The target is a bacterial protein containing an SCP orthologue domain. The site takes in its N-terminal segment, charged side chains on a helical stretch, and several strands with their adjoining loops. The binder is a nanobody of 125 residues. All structures here are computed, and every verdict on binding comes from a prediction about the interface rather than a measurement.

Target sequence: MPARLKVLTAAELESADTKARVKHYLAVLETRAPGKSVEVRVPPFAAVQAIPGVRHTRGTPPAVVETDAETWLAVATGRTTWAEAVDSGKVAASGERTDLTPYLPLTEGTAP

Starting nanobody: QVQLQESGGGLVQAGGSLRLSCAASGRNFRSYDMGWYRQAPGKEREFVATISKRGRTYYADSVKGRFTISRDNAKNTVYLQMNSLKPEDTAVYYCAAELPDYDDDTTSFEFDHYWGQGTQVTVSS

Structure prediction before any mutation:
């Protein structure tokens, strides 16, 4: 069975490896912007369905955001803007509602 | 419900090249991310490369620039071209199919993997 992603505590984040950090920020996005309109994928580690809007069904191509772990962590923490990541080709965004700018960075709201 | 069969492993001298193939049987090959992982004796299985169902490629830092993953959806086959091989590339290489498995109550998941049997790659100095 696939495992649900969990938001880490600050202490857990302090010692987290790349995989755990990727999973953490995907979970934060899902929590802040619940929905099933966009699949956000970070191969090979994890994916989430998020963002309010028209839901795709199983077996239909979803609106998709796909990126590598380094780029995901950079946009999630605000080190790189969403626009910069998309323009450089490091993020593939296809379909509606795939501009994640309104939700970024994902570090706010997790401050101690 | 996918079965994976690797081929193309063998013994090669450092600096040489090999091309691994993985034939997939079963349904919905186009729906999987496909990947290669490797395991050296006494070490954990480690990520090498993945090619997503949308065709984008992702590599471990240790292989970037030397290895190329590709897929042929018409032949249900994924490939790993390995160039400039080093002794530290010696391992059993596993093909993997990575399952995107959402249900009505699950909106996030760590990818699950369906594994092939592995093929040995040995790089001699």
């Amino acid at each position: 069975m696939p495992a649900r992603l969990k938001v880490l505590t600050a202490a857990e984040l302090e010692s987290a490896d790349t995989k755990a950090r990727v999973k953490h920020y995907l979970a934060v996005l899902e929590t802040r912007a619940p929905g099933k309109s966009v699949e956000v994928r970070v191969p090979p580690f994890a994916a989430v369905q998020a963002i309010p809007g028209v839901r795709h069904t199983r077996g239909t191509p979803p609106a998709v955001v796909e990126t590598d772990a380094e780029t995901w962590l950079a946009v999630a923490t605000g080190r790189t803007t969403w626009a910069e990541a998309v323009d450089s080709g490091k993020v593939a965004a296809s379909g509606e509602r795939t501009d994640l700018t309104p939700y970024l960075p994902l570090t706010e709201g997790t401050a101690p | 419900q996918v079965q994976l069969q690797e081929s193309g492993g063998g013994l090669v001298q450092a600096g040489g090249s090999l091309r691994l193939s993985c034939a997939a049987s079963g349904r919905n090959f186009r729906s999987y991310d496909m990947g290669w992982y490797r395991q050296a004796p006494g070490k954990e299985r480690e990520f090498v490369a993945t090619i997503s169902k949308r065709g984008r490629t992702y590599y471990a830092d240790s292989v970037k620039g030397r290895f190329t993953i590709s897929r042929d959806n018409a032949k249900n086959t994924v490939y790993l071209q390995m160039n400039s091989l080093k002794p530290e590339d010696t391992a059993v290489y596993y093909c993997a199919a990575e399952l995107p498995d959402y249900d009505d109550d699950t909106t996030s998941f760590e990818f699950d993997h369906y594994w092939g049997q592995g093929t040995q790659v040995t790089v001699s100095s």

Residues are numbered sequentially along each chain, not by an antibody scheme. Every change is in the binder, and each variant is compared with the parent sequence, the best design up to that point.

## Variant 1: Thr106Met + Thr107Phe

In CDR3, Thr106 rests on target Arg4, while Thr107 hydrogen-bonds to target Glu30, touches Lys36 and pairs its backbone with Gln49. With these changes, predicted binding is essentially unaffected, and the parent sequence stays.

Met106 shifts to target Ala3. Phe107 keeps the backbone pairing and trades the Glu30 hydrogen bond for contact with target Arg4, so gains and losses may cancel.

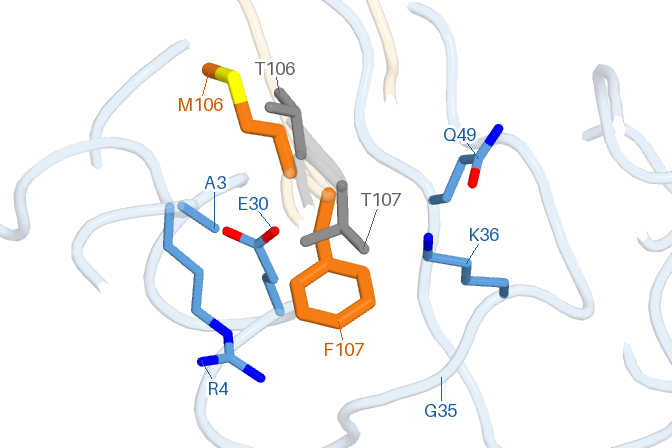
Thr106Met + Thr107Phe, with old side chains in gray, new ones in orange, and target residues including Ala3, Arg4 and Glu30 in blue. Here and below, any dashes link polar atoms that lie close in one sampled model; the discussion ignores those that don't recur across predictions.

## Variant 2: Tyr58Leu + Asp101Leu

Tyr58 in CDR2 lies against target Pro43, Thr67 and Asp68 and hydrogen-bonds to Glu66. Asp101 in CDR3 only grazes target Pro2. Set against the parent sequence, the variant is predicted to be far inferior.

No reliable pose emerges. Losing the tyrosine's ring and hydroxyl is a plausible cause, though the two changes are not separated.

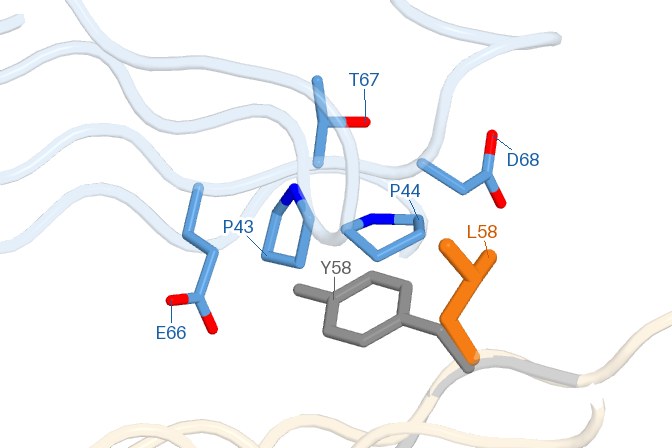
Tyr58Leu, laid onto the earlier pose, near target Pro43, Glu66 and Asp68.

## Variant 3: Leu99Ser

Leu99 in CDR3 makes no lasting contact with the target. The change seems to help predicted binding greatly, and Ser99 joins the parent sequence.

Serine makes no lasting contact either, and binder Ser108 loses a hydrogen bond to target Leu5. The contacts do not explain the gain, which may come from the loop's shape.

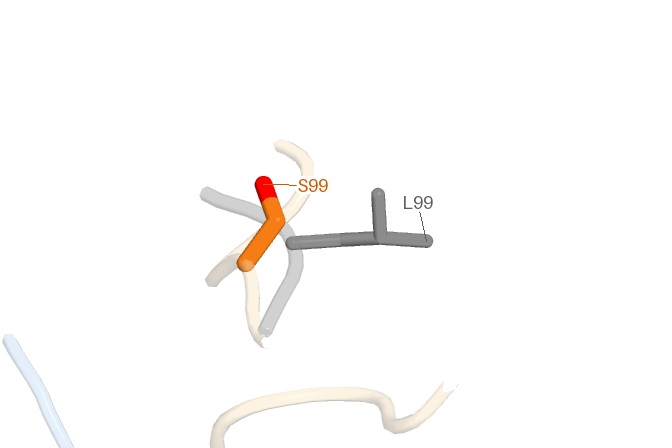
Leu99Ser, with no target residue close enough to be drawn.

## Variant 4: Ser108Trp

Ser108 in CDR3 now only brushes target Pro2, Ala3 and Ala47. If it becomes tryptophan, binding is expected to be poorer, so the change is dropped.

Trp108 lies against target Arg4, Leu5 and Val48. The added contact leaves the decline unexplained.

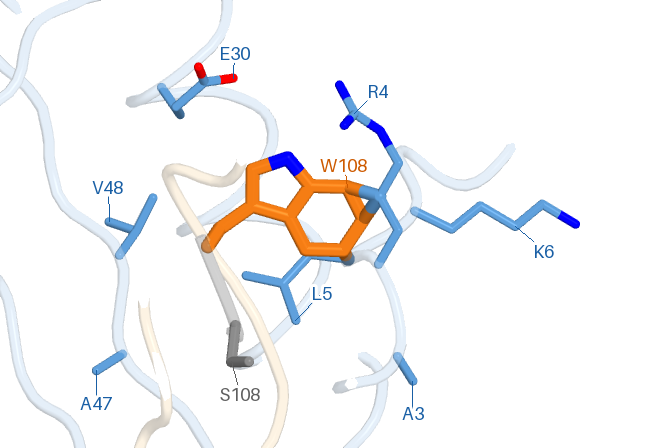
Ser108Trp, with the old binder laid onto the new pose, near target Arg4, Leu5 and Val48.

## Variant 5: Arg54Leu

Arg54 in CDR2 leans on target Val64 and Glu66. With leucine here, predicted binding improves, and Leu54 is carried forward.

Leucine touches the same residues, and binder Glu110 gains a salt bridge to target Lys19. The arginine had no salt bridge to lose, and a compact nonpolar side chain probably suits the valine better.

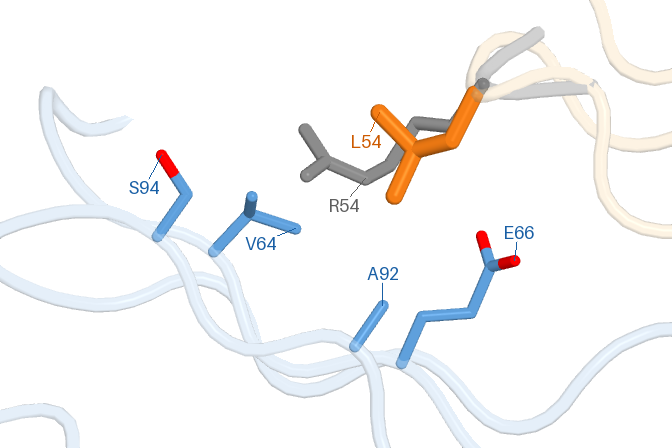
Arg54Leu beside target Val64, Glu66 and Ala92.

## Variant 6: Tyr102Ala + Asp105Ser

In CDR3, Tyr102 hydrogen-bonds to target Glu39 and contacts Gln49, while Asp105 hardly reaches target Arg4. Compared with the parent sequence, the variant has inferior computed binding.

Neither new residue holds a contact, and binder Thr106 lets go of target Arg4. The missing tyrosine may matter, but either change could contribute.

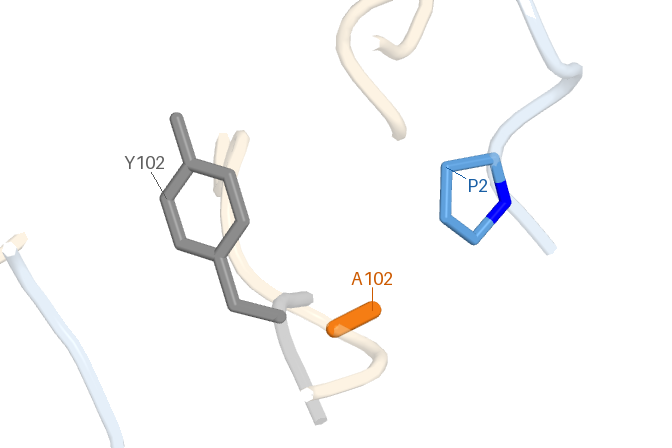
Tyr102Ala, with the old binder laid onto the new pose and target Pro2 drawn.

## Variant 7: Ser52Tyr + Ser108Gly

Ser52 in CDR2 hydrogen-bonds to target Glu66. Binder Ser108 now bonds to target Glu30 and touches Leu5 and Val48. The pair seems to hurt predicted binding badly.

The complex cannot be modelled with confidence. Tyrosine may crowd a space suited to serine, and glycine may loosen CDR3.

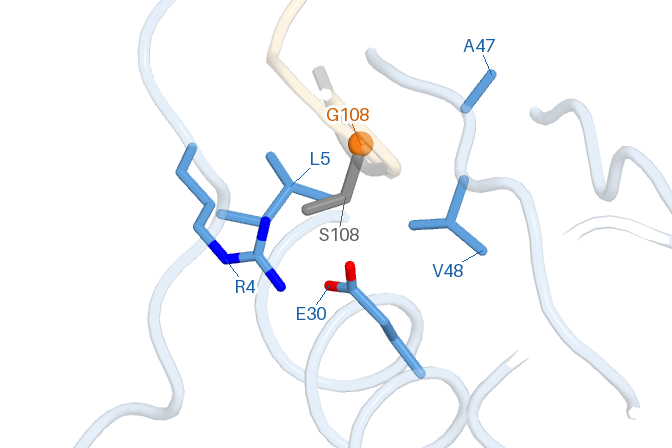
Ser108Gly near target Leu5, Glu30 and Val48.

## Variant 8: Lys53Met

Lys53 in CDR2 forms a salt bridge with target Glu39 and lies against the like-charged Arg41. If methionine replaces it, binding is expected to be poorer.

Met53 still touches target Arg41 but cannot pair with Glu39. The salt bridge apparently outweighs the nearby repulsion.

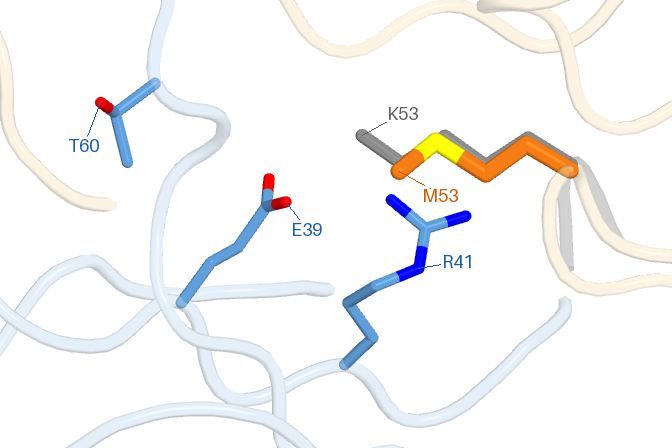
Lys53Met beside target Glu39 and Arg41.

## Variant 9: Glu110Phe

Glu110 in CDR3 makes salt bridges with target Lys19 and Lys23 and a backbone hydrogen bond with Ala3. With phenylalanine here, predicted binding suffers.

The ring meets target Leu5 and Lys23, but those polar links disappear. Nonpolar contact seems a poor substitute for a negative charge facing lysines.

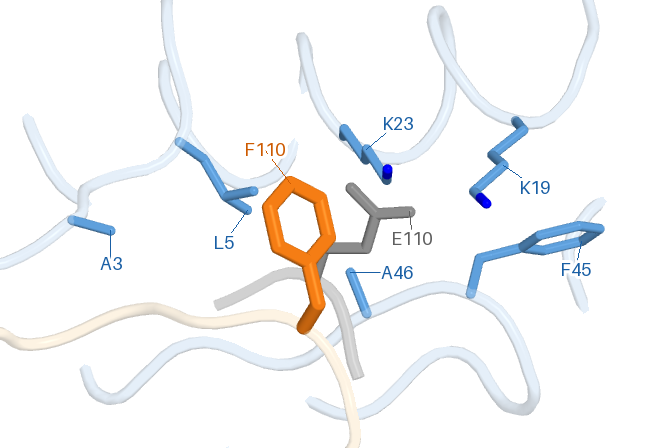
Glu110Phe near target Leu5, Lys19 and Lys23.

## Variant 10: Asp105Tyr

Asp105 in CDR3 has only a glancing contact with target Arg4. Against the parent sequence, the variant's modelled binding proves inferior.

Tyr105 finds no steady partner, and binder Thr106 loses its hydrogen bond to target Arg4. The cost may be indirect, as the contacts offer no clear cause.

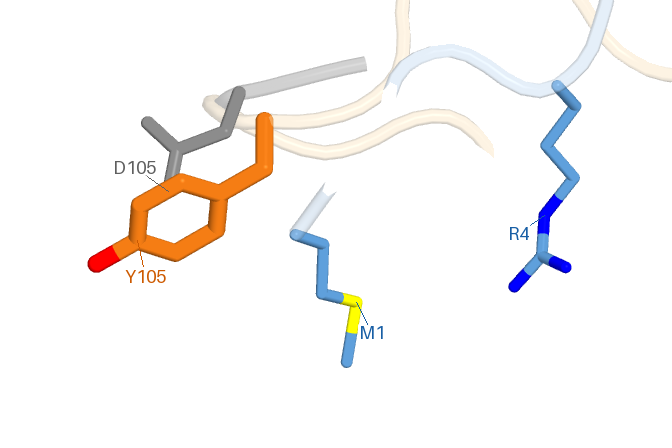
Asp105Tyr near target Met1 and Arg4.

## Variant 11: Phe111Met

Phe111 in CDR3 covers the target from Pro43 to Ala47 and pairs its backbone with Phe45. The change appears to hurt predicted binding.

Met111 keeps the backbone bond but touches only target Phe45 and Ala46. A flat ring probably covers the prolines better than a flexible chain does.

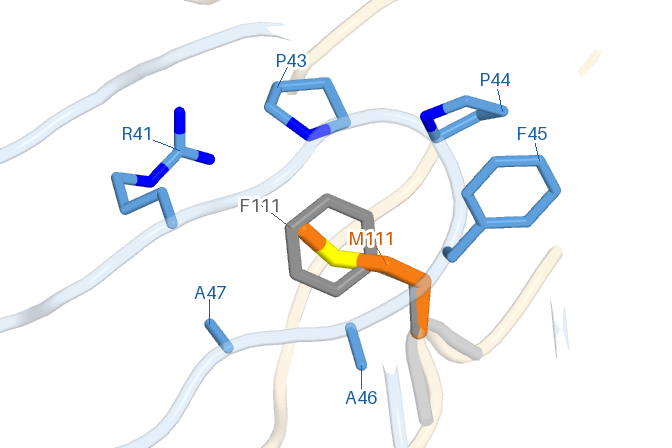
Phe111Met beside target Pro43, Pro44 and Phe45.

## Variant 12: Glu98Ala + Ser108Trp

In CDR3, Glu98 skims target Pro44, while Ser108 touches target Leu5 and Val48 and bonds to Glu30. If both changes are made, binding is expected to be better, and both enter the parent sequence.

Ala98 has no steady contact. Trp108 spreads over target Met1, Pro2, Arg4, Leu5, Lys23 and Val48 and hydrogen-bonds to the Pro2 backbone, while binder Thr107 gains bonds to target Ala3. Ser108Trp alone was unfavorable, so Ala98 may help in itself, or it or the now present Leu54 may let the ring settle differently.

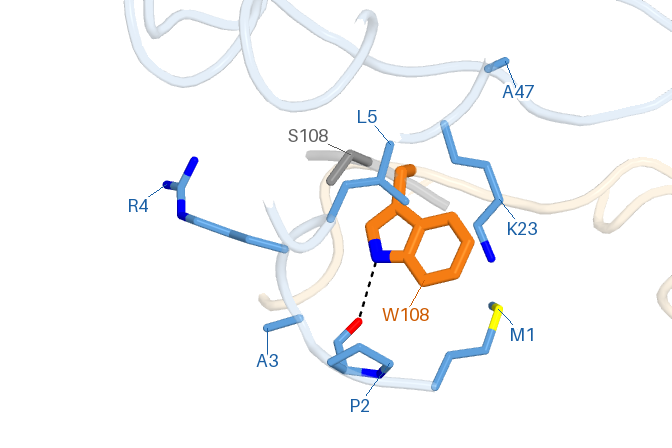
Ser108Trp among target Met1, Pro2, Arg4, Leu5 and Lys23.

## Variant 13: Leu54Asn + Arg56Ile

In CDR2, Leu54 contacts target Val64 and Glu66, while Arg56 forms a salt bridge with target Glu66 and touches Ala92. With this pair, predicted binding suffers severely.

Asn54 bonds to target Glu66 but leaves Val64. Ile56 cannot form a salt bridge, and binder Lys53 loses its own with target Glu39. Together these losses probably weaken the hold of CDR2.

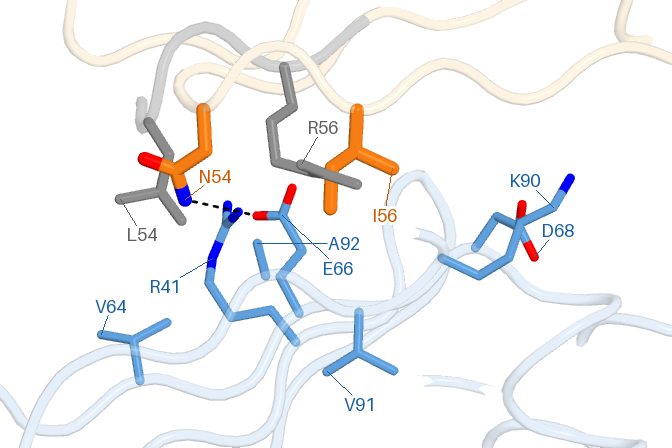
Leu54Asn + Arg56Ile near target Val64, Glu66 and Ala92.

## Variant 14: Tyr58Arg

Binder Tyr58 sits against target Pro43, Glu66 and Asp68, with a hydrogen bond to Glu66. Beside the parent sequence, the variant is computed to be far inferior.

Arg58 touches only target Asp68, and the binder's framework Phe47 parts from target Pro44. Despite its acidic residues, this patch seems to prefer tyrosine's ring and hydroxyl to a positive charge.

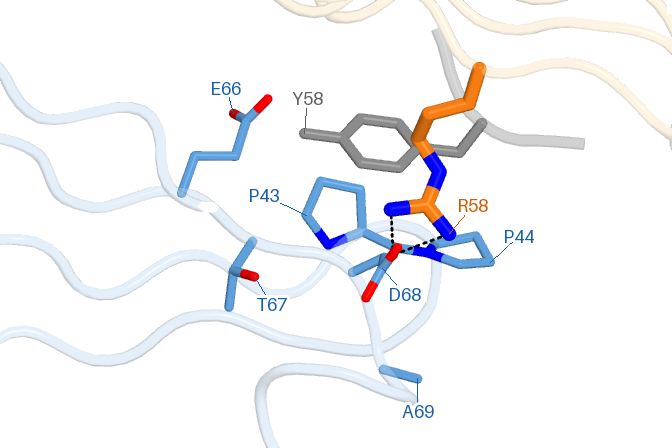
Tyr58Arg beside target Pro43, Glu66 and Asp68.

## Variant 15: Phe111Tyr

Binder Phe111 now contacts target Arg41 and the stretch from Pro43 to Ala46. Adding a hydroxyl seems to hurt predicted binding.

Tyr111 gains a hydrogen bond to target Arg41, but binder Thr107 loses its bond to target Glu30, and binder Asp112 its salt bridge to target Lys19. Accommodating the hydroxyl may shift the loop.

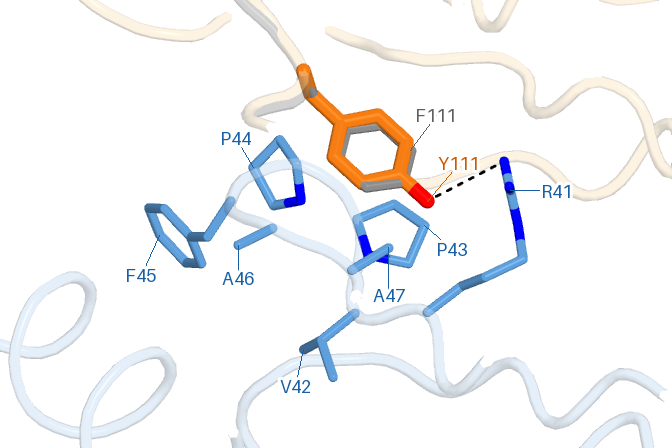
Phe111Tyr near target Arg41, Pro43 and Pro44.

## Variant 16: Thr107Phe + Glu110Tyr

Binder Thr107 hydrogen-bonds to target Ala3, Glu30 and Gln49, and binder Glu110 pairs with target Lys19 and Lys23. If both become aromatic, binding is expected to be poorer.

Of its hydrogen bonds, position 107 keeps only that to target Gln49. Tyr110 bonds to target Lys23, but the salt bridges go, including that of binder Asp112. Lost charge pairing is a likely contributor, as with Glu110Phe.

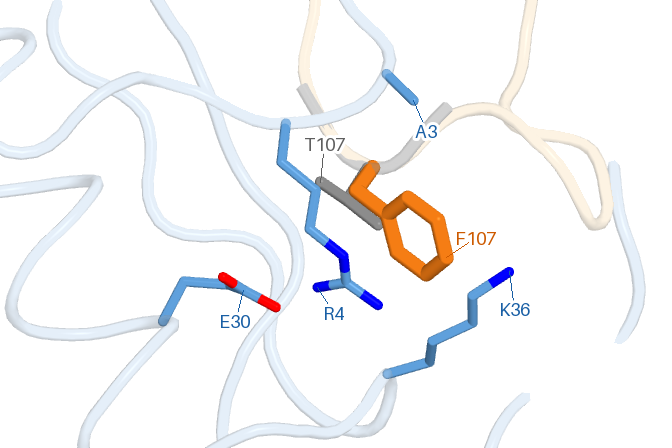
Thr107Phe near target Ala3, Arg4, Glu30 and Lys36.

## Variant 17: Phe109Met + Phe111Tyr

In CDR3, Phe109 and Phe111 pair their backbones with target Ala47 and Phe45, respectively. With both replaced, modelled binding suffers.

Met109 preserves its contacts, whereas Tyr111 loses the backbone bond. Phe111Tyr was unfavorable alone and may suffice to explain the result.

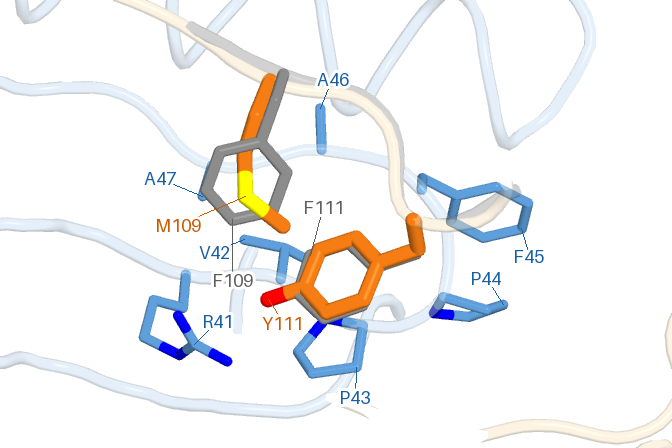
Phe109Met + Phe111Tyr along the target from Arg41 to Ala47.

## Variant 18: Trp108Met

Binder Trp108 spans the target's N-terminal residues, Lys23 and Val48, and bonds to the Pro2 backbone. The change seems to hurt predicted binding, so the parent sequence stands.

Met108 reaches target Leu26, Ala27 and Ala46 but leaves Met1, Pro2 and Arg4. Binder Thr107 also loses its bonds to target Ala3 and Glu30. In this background, the broad indole and its NH probably help hold the target's N-terminus against the loop.

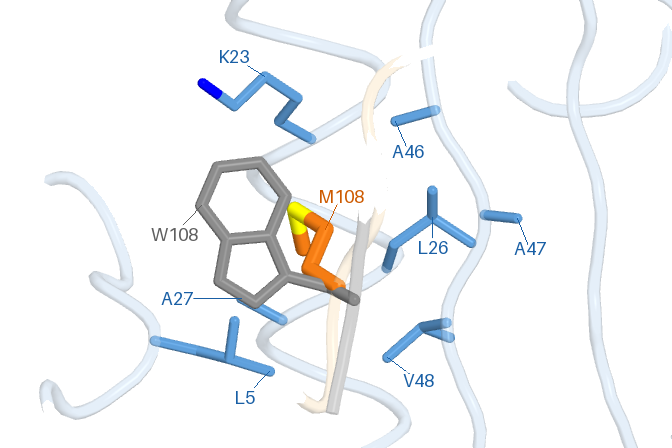
Trp108Met among target Leu5, Lys23, Leu26 and Val48.

## What the predictions favor

The best design carries Arg54Leu + Glu98Ala + Leu99Ser + Ser108Trp. It is predicted to bind far better than the start, with a confidently modelled interface.

Final sequence: QVQLQESGGGLVQAGGSLRLSCAASGRNFRSYDMGWYRQAPGKEREFVATISKLGRTYYADSVKGRFTISRDNAKNTVYLQMNSLKPEDTAVYYCAAASPDYDDDTTWFEFDHYWGQGTQVTVSS

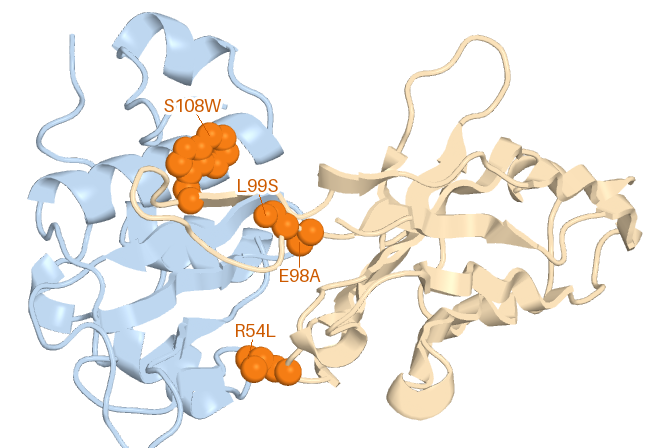
The final complex, with the target in pale blue, the binder in pale orange and the changed side chains as orange spheres.

In the binder's CDR2, the predictions favor a positive Lys53 facing target Glu39, a nonpolar Leu54 on target Val64, and Tyr58 reaching target Pro43 and Glu66. Binder Ser52 and Arg56 also engage that glutamate, though each was changed only as part of a pair.

In CDR3, they favor an acidic Glu110 facing target Lys19 and Lys23, phenylalanine at 111 over the target's prolines, and intact backbone pairing from positions 107, 109 and 111. Tryptophan at 108 is favored in the company of Ala98 and Leu54, and serine is preferred to leucine at 99 despite having no steady contact. Binder Tyr102 and Asp105 appear worth keeping.

The predictions argue against trading salt bridges for nonpolar contact, removing the aromatic rings at binder positions 58 and 111, or accepting a new hydrogen bond at the expense of established ones nearby.